# Tuning a minibinder against ElbB

The target is the bacterial isoprenoid biosynthesis glyoxalase ElbB.

Target sequence: MAKVGVVLAGCGAQDGAEIHESVITLLALDRAGAEVQIMAPDMDQFHVINHFNGDTMEPARNILVESSRIARGNIVPAATVSGDQFDALIFPGGTGMAKNIFDYAMTGPECTVISDIERLVREIIEAGKPLGAICIAPVMVAKVLQNMGREGKVTGGCDKQITADIQSMGIETEQAGAGDIVVDEENKIVSTPAYVEAKSIKEAAEGIEKLVATVLQLIG

Starting binder: SLRLFMLVQILDSPGFYRYFINYLRTKSEKKKKRIKKFLKQAKKFKDNLTEKQLRKIEFYERYVQ

Folding the sequences together gives this model.
Amino acid sequence: MAKVGVVLAGCGAQDGAEIHESVITLLALDRAGAEVQIMAPDMDQFHVINHFNGDTMEPARNILVESSRIARGNIVPAATVSGDQFDALIFPGGTGMAKNIFDYAMTGPECTVISDIERLVREIIEAGKPLGAICIAPVMVAKVLQNMGREGKVTGGCDKQITADIQSMGIETEQAGAGDIVVDEENKIVSTPAYVEAKSIKEAAEGIEKLVATVLQLIG
Amino acid sequence: SLRLFMLVQILDSPGFYRYFINYLRTKSEKKKKRIKKFLKQAKKFKDNLTEKQLRKIEFYERYVQ
Repeated sequence: MAKVGVVLAGCGAQDGAEIHESVITLLALDRAGAEVQIMAPDMDQFHVINHFNGDTMEPARNILVESSRIARGNIVPAATVSGDQFDALIFPGGTGMAKNIFDYAMTGPECTVISDIERLVREIIEAGKPLGAICIAPVMVAKVLQNMGREGKVTGGCDKQITADIQSMGIETEQAGAGDIVVDEENKIVSTPAYVEAKSIKEAAEGIEKLVATVLQLIG
Repeated sequence: SLRLFMLVQILDSPGFYRYFINYLRTKSEKKKKRIKKFLKQAKKFKDNLTEKQLRKIEFYERYVQ
């Protein structure tokens, strides 16, 4: 039975993990019979967004607390786990991820990944284990590969600026539509655009389901 | 574009203004570098920004030097 870690950046789209991408990932893993451990950083979100009107809100929210809404309480702080506990990791996206887990939304390609998440990504890649990256998450993975001095390949979908930013980190890109995946066979990294390209939840689900299946197939 | 969307949310946020004010008080080199990186990114999209947003960038640039 495969044990898969899923890393959530909160509960949102704009201020946390993308809820659709997170739930589709969890459903696909459950249907495949994987043992899943959800995790998140225990720290404040960058900001809180009222998704009804786009405004920022008070009070502040905690990434782990908000992620626990998706996990239905079955979640651990990312600082308390290590890559040797898992056969694979999967990172759902969300523009909130690019604010909470790394600061790409603010700083672009010169972004920094928070230490607990960079550690987990390094541990999985160094162990030769599969890693799934959805939506904006491929940019975070590209940054960690750059910091490791490793070559790699991910998708930024068909988005020109995301693609250029990944390439500026020295990481190869391959274009993909919402229903497609891109596989870096050497590092066992699977990526898909989801809402970078998708126009509906059905379209996002197609690529994410292929990503989950491929990550599970690469275990072993 | 997704980059422009995220950038505008930050530029227009009260949180970023408070972050900048904290830099002015503390002169943190870390905050200075992050603000400069943000402004560099924002200027790439200048043709897609409002006049108000452009004035915000000019203000921040003036005081982050």

All structures and binding effects described here are computed predictions, not measurements.

## Helix 2 and its surroundings

How is predicted binding affected by p.Gly15Pro + p.Phe16Met? In the binder's second helix, Gly15 has no lasting target contact, while Phe16 rests on target Met106.

Positively, and this becomes the working design. Pro15 meets target His47 and Thr56, Met16 stays on Met106, and binder Ile10 gains target Lys99. Proline may add contact surface while stiffening the start of the helix, though either mutation could be responsible.

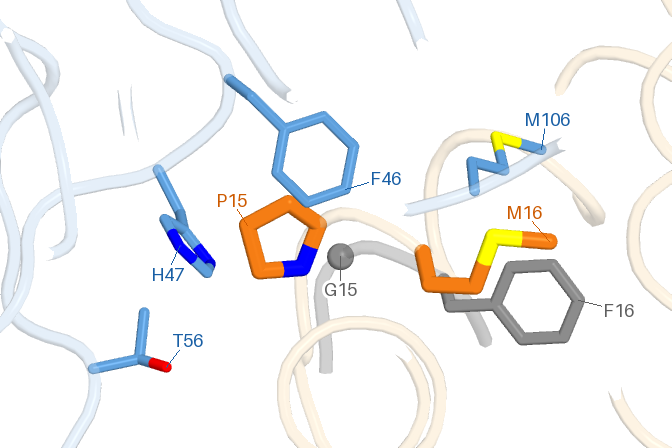
The p.Gly15Pro + p.Phe16Met sites, with old side chains in gray, new ones in orange, and target Phe46, His47, Thr56 and Met106 in blue. These views use one predicted model apiece and draw its polar contacts as dashes; the discussion ignores those that don't recur across predictions.

Is p.Ala42Leu + p.Phe45Tyr a good or bad idea for binding? In binder helix 3, Ala42 makes no steady target contact and Phe45 lies against target Gln161.

A good idea: predicted affinity rises, and both are kept. Leu42 stays off the target and Tyr45 only grazes Gln161. Elsewhere, binder Gln9 gains target His47 and Ile49, while binder Ile10 loses target Lys99. The benefit may be indirect, through how the helices settle.

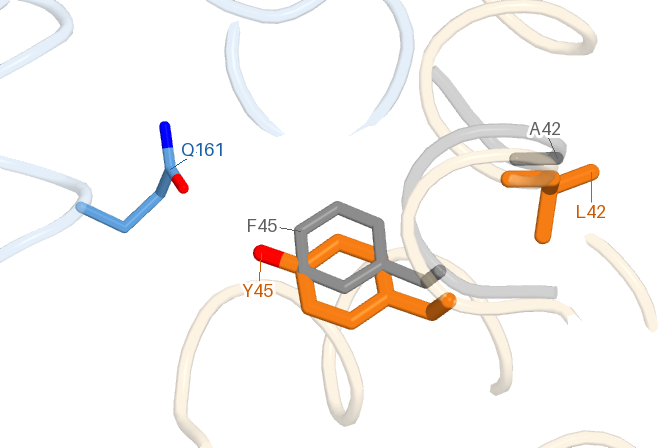
The p.Ala42Leu + p.Phe45Tyr sites with target Gln161.

Is there any binding penalty from p.Tyr17Asp + p.Ile21Ala + p.Ile57Val? None of these residues, in binder helices 2 and 4, consistently touches the target.

None; the prediction is a bonus, and all three join the working design. The replacements also stay off the target, so contacts don't explain the gain.

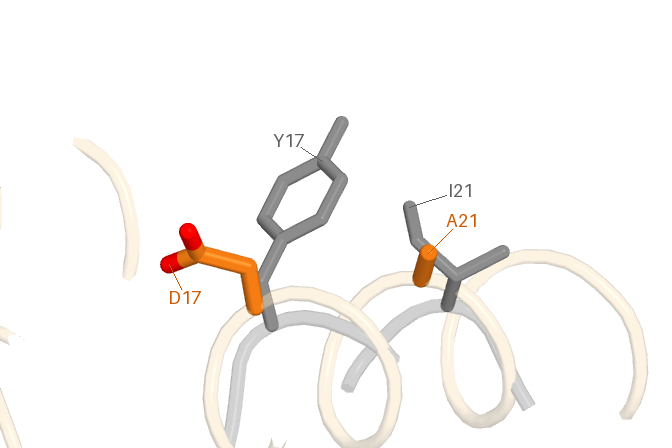
The p.Tyr17Asp + p.Ile21Ala sites, with no target residue near enough to draw.

## Along helix 1

What is the expected affinity change for p.Arg3Tyr + p.Ser13Gln + p.Met16Leu? Binder Arg3 forms a salt bridge with target Asp165, hydrogen-bonds to the backbone of Tyr104 and Ala105, and leans on Tyr104 and Gln161. The binder's loop residue Ser13 skims target Phe46, His47 and Thr56, and its Met16 sits on target Met106.

A large decrease, so the working design stands. Tyr3 and Gln13 hydrogen-bond to the target backbone at Gly108 and Thr56 respectively, but the salt bridge is gone and Leu16 hardly reaches Met106. The new bonds apparently cannot offset the losses.

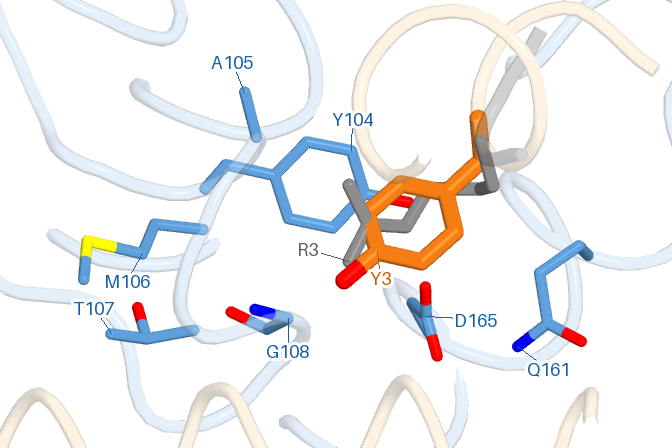
The p.Arg3Tyr site with target Tyr104, Ala105, Gly108, Gln161 and Asp165.

Would p.Leu7Phe + p.Gln9Met make the binder better? Leu7 brushes target Ala105 and Met106. Gln9 hydrogen-bonds to target Gln14 and Lys99 and lies against His47 and Ile49.

Probably not; it is predicted to be far worse and is dropped. Phe7 sits more firmly on Ala105 and Met106, but Met9 only skims its neighbors. Methionine cannot reproduce the amide's hydrogen bonds, a likely cost.

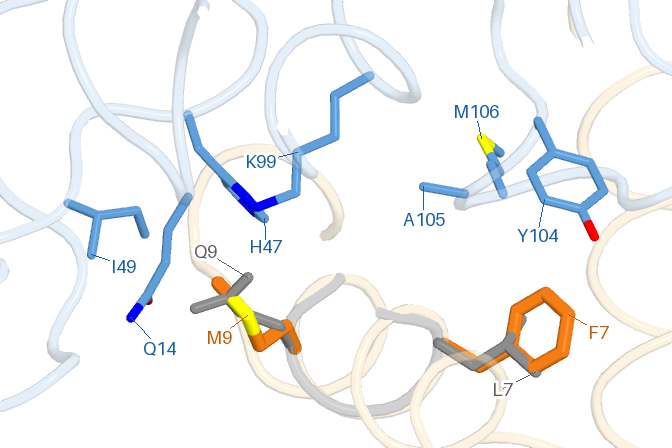
The p.Leu7Phe + p.Gln9Met sites with target Gln14, Lys99, Ala105 and Met106.

Would p.Met6Gln + p.Gln9Ser give a stronger or weaker candidate? This step changes the same Gln9 along with binder Met6, which nestles against target Thr95, Tyr104 and Ala105.

Much weaker, the prediction suggests, and neither is kept. Gln6 retains only Ala105, Ser9 bonds only to target Lys99, and binder Leu2 loses Thr95. Glutamine may be too polar for methionine's niche, and serine too short to bridge two partners.

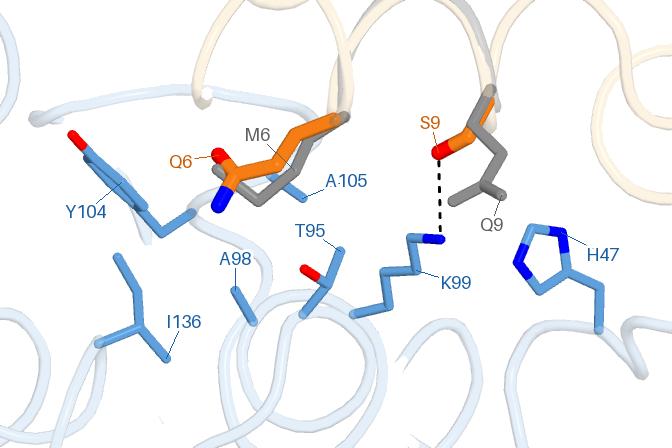
The p.Met6Gln + p.Gln9Ser sites with target Thr95, Lys99, Tyr104 and Ala105.

How does p.Arg3Leu + p.Leu7Arg + p.Lys30Ala affect modelled binding? Arg3 holds its salt bridge and backbone bonds, Leu7 lightly touches target Ala105 and Met106, and Lys30 in helix 3 has no regular target partner.

Negatively, so the set is discarded. Leu3 touches target Tyr104, Gln161 and Ile162, while Arg7 takes over the backbone bonds without the salt bridge. Arginine may fit less comfortably at position 7, though this step doesn't isolate it.

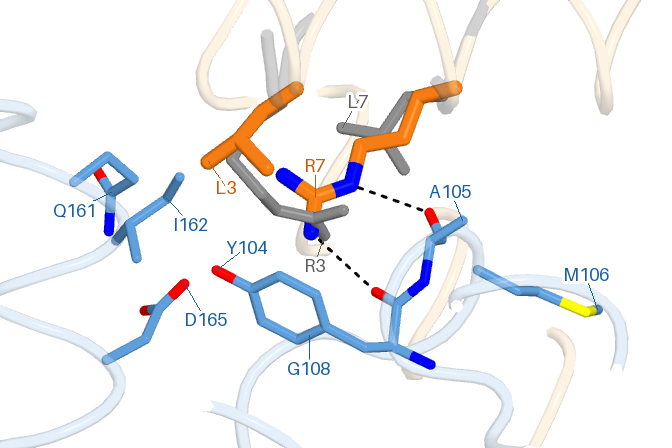
The p.Arg3Leu + p.Leu7Arg sites with target Tyr104, Ala105, Gln161, Ile162 and Asp165.

## Around target Met106 and His47

What about p.Lys33Ile + p.Phe38Met + p.Arg55Lys: good idea or bad? Of these binder residues, only Phe38 in helix 3 steadily touches the target, at Met106.

Neither, really. Predicted binding holds steady, and the working design is unchanged. Met38 keeps the contact, suggesting that a flexible nonpolar side chain can replace the ring.

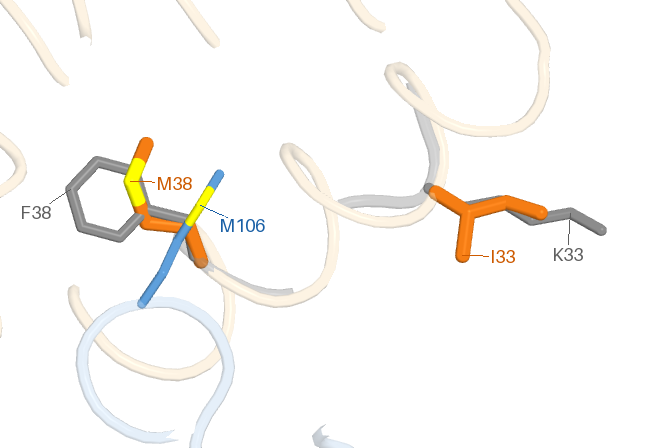
The p.Lys33Ile + p.Phe38Met sites with target Met106.

Does p.Pro15Asn + p.Phe38Trp carry a binding penalty? Pro15 currently rests on target His47, and Phe38 on target Met106.

Yes, a predicted penalty, so both are left behind. The two contacts survive, and Asn15 adds a hydrogen bond to the backbone of target Phe46. Contacts alone don't explain the drop; lost proline rigidity or tryptophan's bulk might.

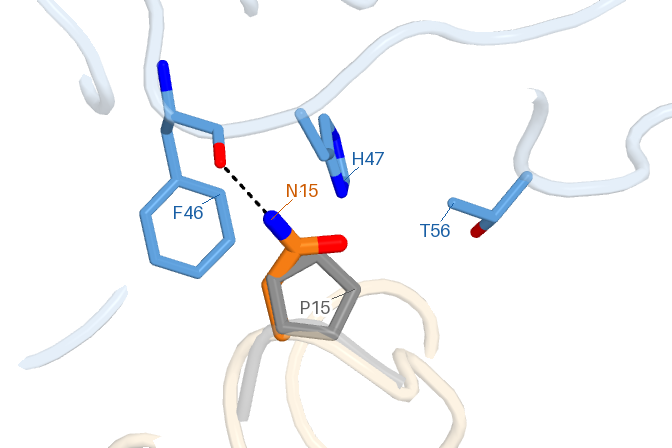
The p.Pro15Asn site with target Phe46, His47 and Thr56.

What affinity change is expected from p.Arg3Leu + p.Ile10Val? Arg3 pairs with target Asp165, while binder Ile10 fits among target Phe46, Lys99, Ala105 and Met106.

None to speak of, and the pair is not adopted. Leu3 keeps target Tyr104 and Gln161 without the polar bonds, and Val10 keeps only Phe46 and Ala105. New packing, including binder Met6 on target Ala98 and binder Leu7 on target Met106, may compensate. The salt bridge thus appears dispensable here.

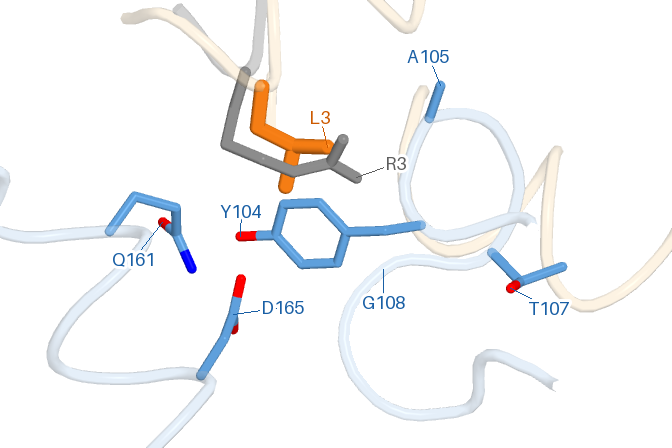
The p.Arg3Leu site with target Tyr104, Ala105, Gln161 and Asp165.

## The tip of helix 1 and the face of helix 2

Would p.Leu2Met + p.Phe5Asn improve the binder? Near its N-terminus, Leu2 touches target Thr95 and Phe5 touches target Gln14.

Probably not; predicted binding looks unchanged, and the working design stays. Met2 moves to target Val196, Asn5 loses contact, and binder Met6 trades target Tyr104 for Ile136. This end seems to tolerate some rearrangement.

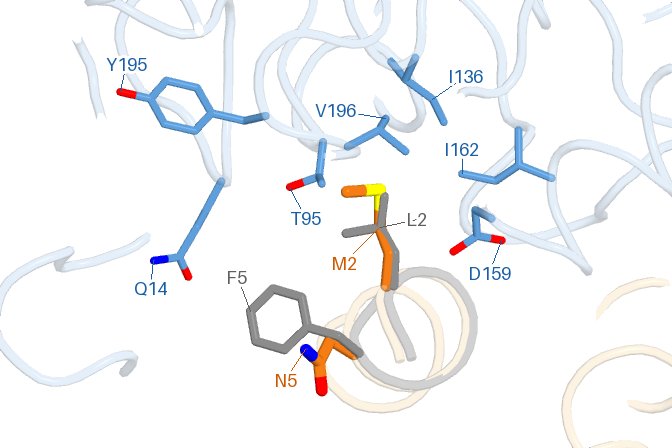
The p.Leu2Met + p.Phe5Asn sites with target Gln14, Thr95, Ile136 and Val196.

Is the p.Met16Gln + p.Lys44Ser variant a stronger or weaker candidate? Met16 lies against target Met106, while Lys44 in helix 3 just reaches target Gln161.

Far weaker in the prediction, so it is set aside. Gln16 leaves Met106 and merely brushes target Phe46, and Ser44 makes no stable contact. Losing nonpolar packing on Met106 is the likelier cause, though the mutations are not separated.

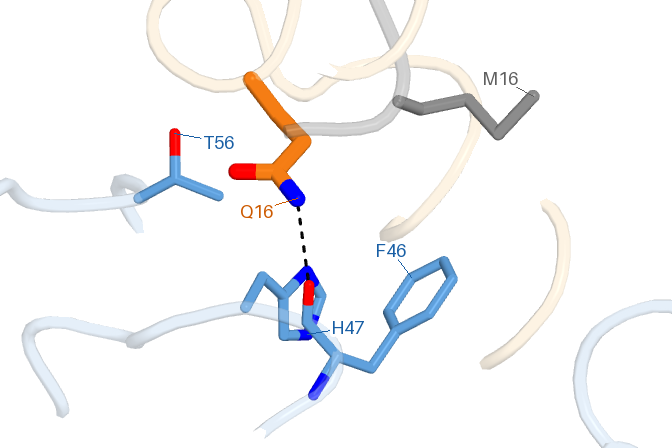
The p.Met16Gln site, with the old binder overlaid on the new pose, beside target Phe46, His47 and Thr56.

How is computed binding affected by p.Leu2Tyr + p.Arg34Val? Leu2 touches target Thr95, while Arg34 in helix 3 forms a salt bridge with target Asp103 and flanks Met106.

Negatively, and neither carries forward. Tyr2 adds target Ile162, and Val34 keeps Met106 but gives up Asp103. The missing charge pair may be responsible, or the ring may nudge helix 1, where Met6 and Gln9 both shed some packing.

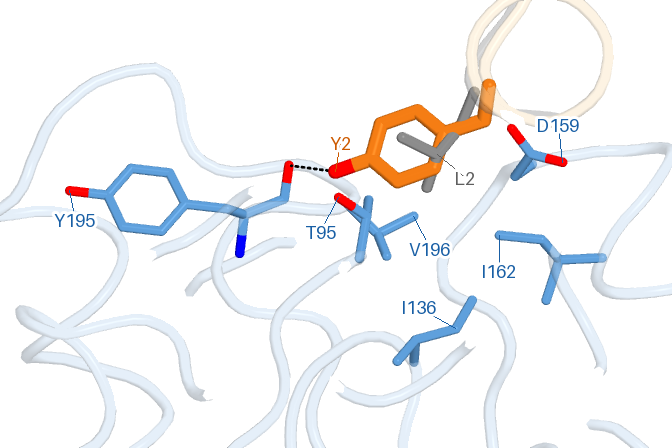
The p.Leu2Tyr site with target Thr95, Ile162 and Val196.

Is p.Leu2Phe + p.Arg18Val + p.Tyr45Lys good or bad for binding? Leu2 sits on target Thr95, Arg18 in helix 2 forms a salt bridge with target Glu58, and Tyr45 grazes target Gln161.

Bad; predicted binding drops sharply, and the working design holds. Phe2 spreads across target Thr95, Ile162 and Val196, Lys45 still grazes Gln161, and Val18 loses Glu58. That broken bridge is a plausible cause, and removing Tyr45 could also unsettle the binder's own packing.

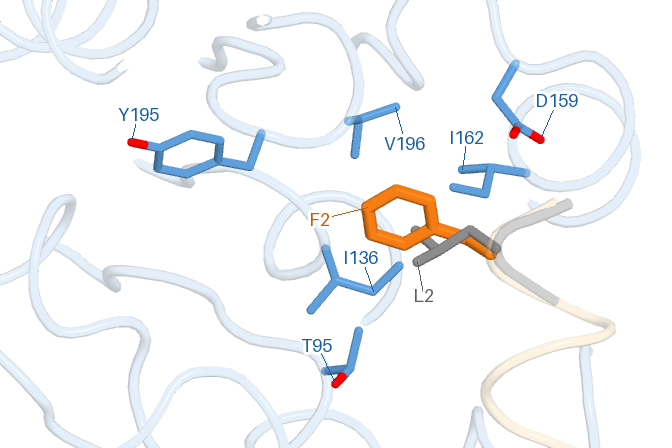
The p.Leu2Phe site with target Thr95, Ile162 and Val196.

Any binding penalty from p.Met6Leu + p.Arg18Ile? Met6 contacts target Thr95, Tyr104 and Ala105, and Arg18 pairs with target Glu58.

Yes, a penalty is predicted, and the pair is dropped. Leu6 loses Tyr104, binder Leu2 slips off Thr95, and Ile18 has no target partner. Since Met6 earlier lost Tyr104 at no net cost, the salt bridge is the stronger suspect.

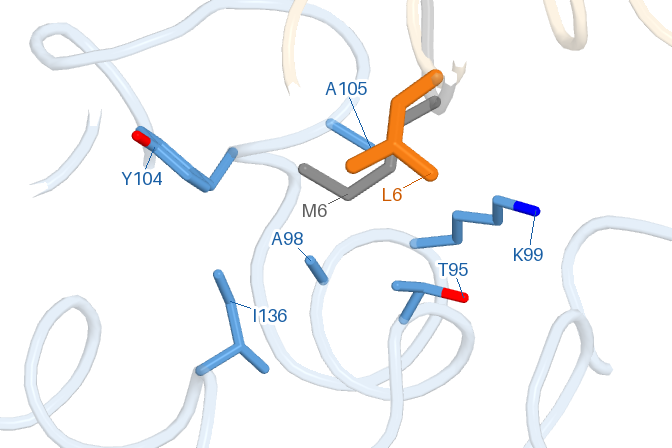
The p.Met6Leu site with target Thr95, Tyr104 and Ala105.

## What ElbB asks of a binder

The best design comes from the third step and carries p.Gly15Pro + p.Phe16Met + p.Tyr17Asp + p.Ile21Ala + p.Ala42Leu + p.Phe45Tyr + p.Ile57Val. It is predicted to bind far better than the starting binder, with a confidently modelled interface.

Final sequence: SLRLFMLVQILDSPPMDRYFANYLRTKSEKKKKRIKKFLKQLKKYKDNLTEKQLRKVEFYERYVQ

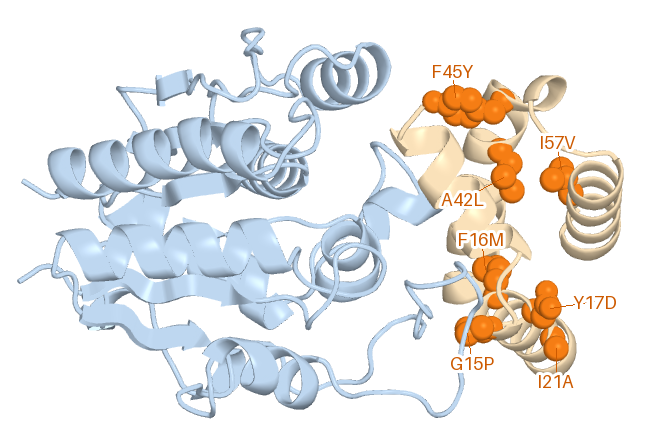
The final complex, with the target in pale blue, the binder in pale orange and side chains changed from the start as orange spheres.

The predictions favor a binder that surrounds target Met106 with largely nonpolar side chains, here Ile10, Met16, Tyr19 and Phe38, and sets Pro15 against target His47. On helix 1, they favor methionine at position 6 and glutamine at position 9, whose amide reaches both target Gln14 and Lys99.

Around that core, binder Arg3, Arg18, Arg34 and Lys40 pair with target Asp165, Glu58, Asp103 and Glu110 respectively. Arg18 and Arg34 look worth keeping, Arg3 can give way to leucine in one combination, and Lys40 is untested.

The predictions disfavor variants that loosen position 16 from target Met106, disrupt Gln9's hydrogen bonds, or put aromatic rings at binder positions 2 or 3, even when new contacts appear. Because every step combines mutations, these preferences for individual positions remain inferences.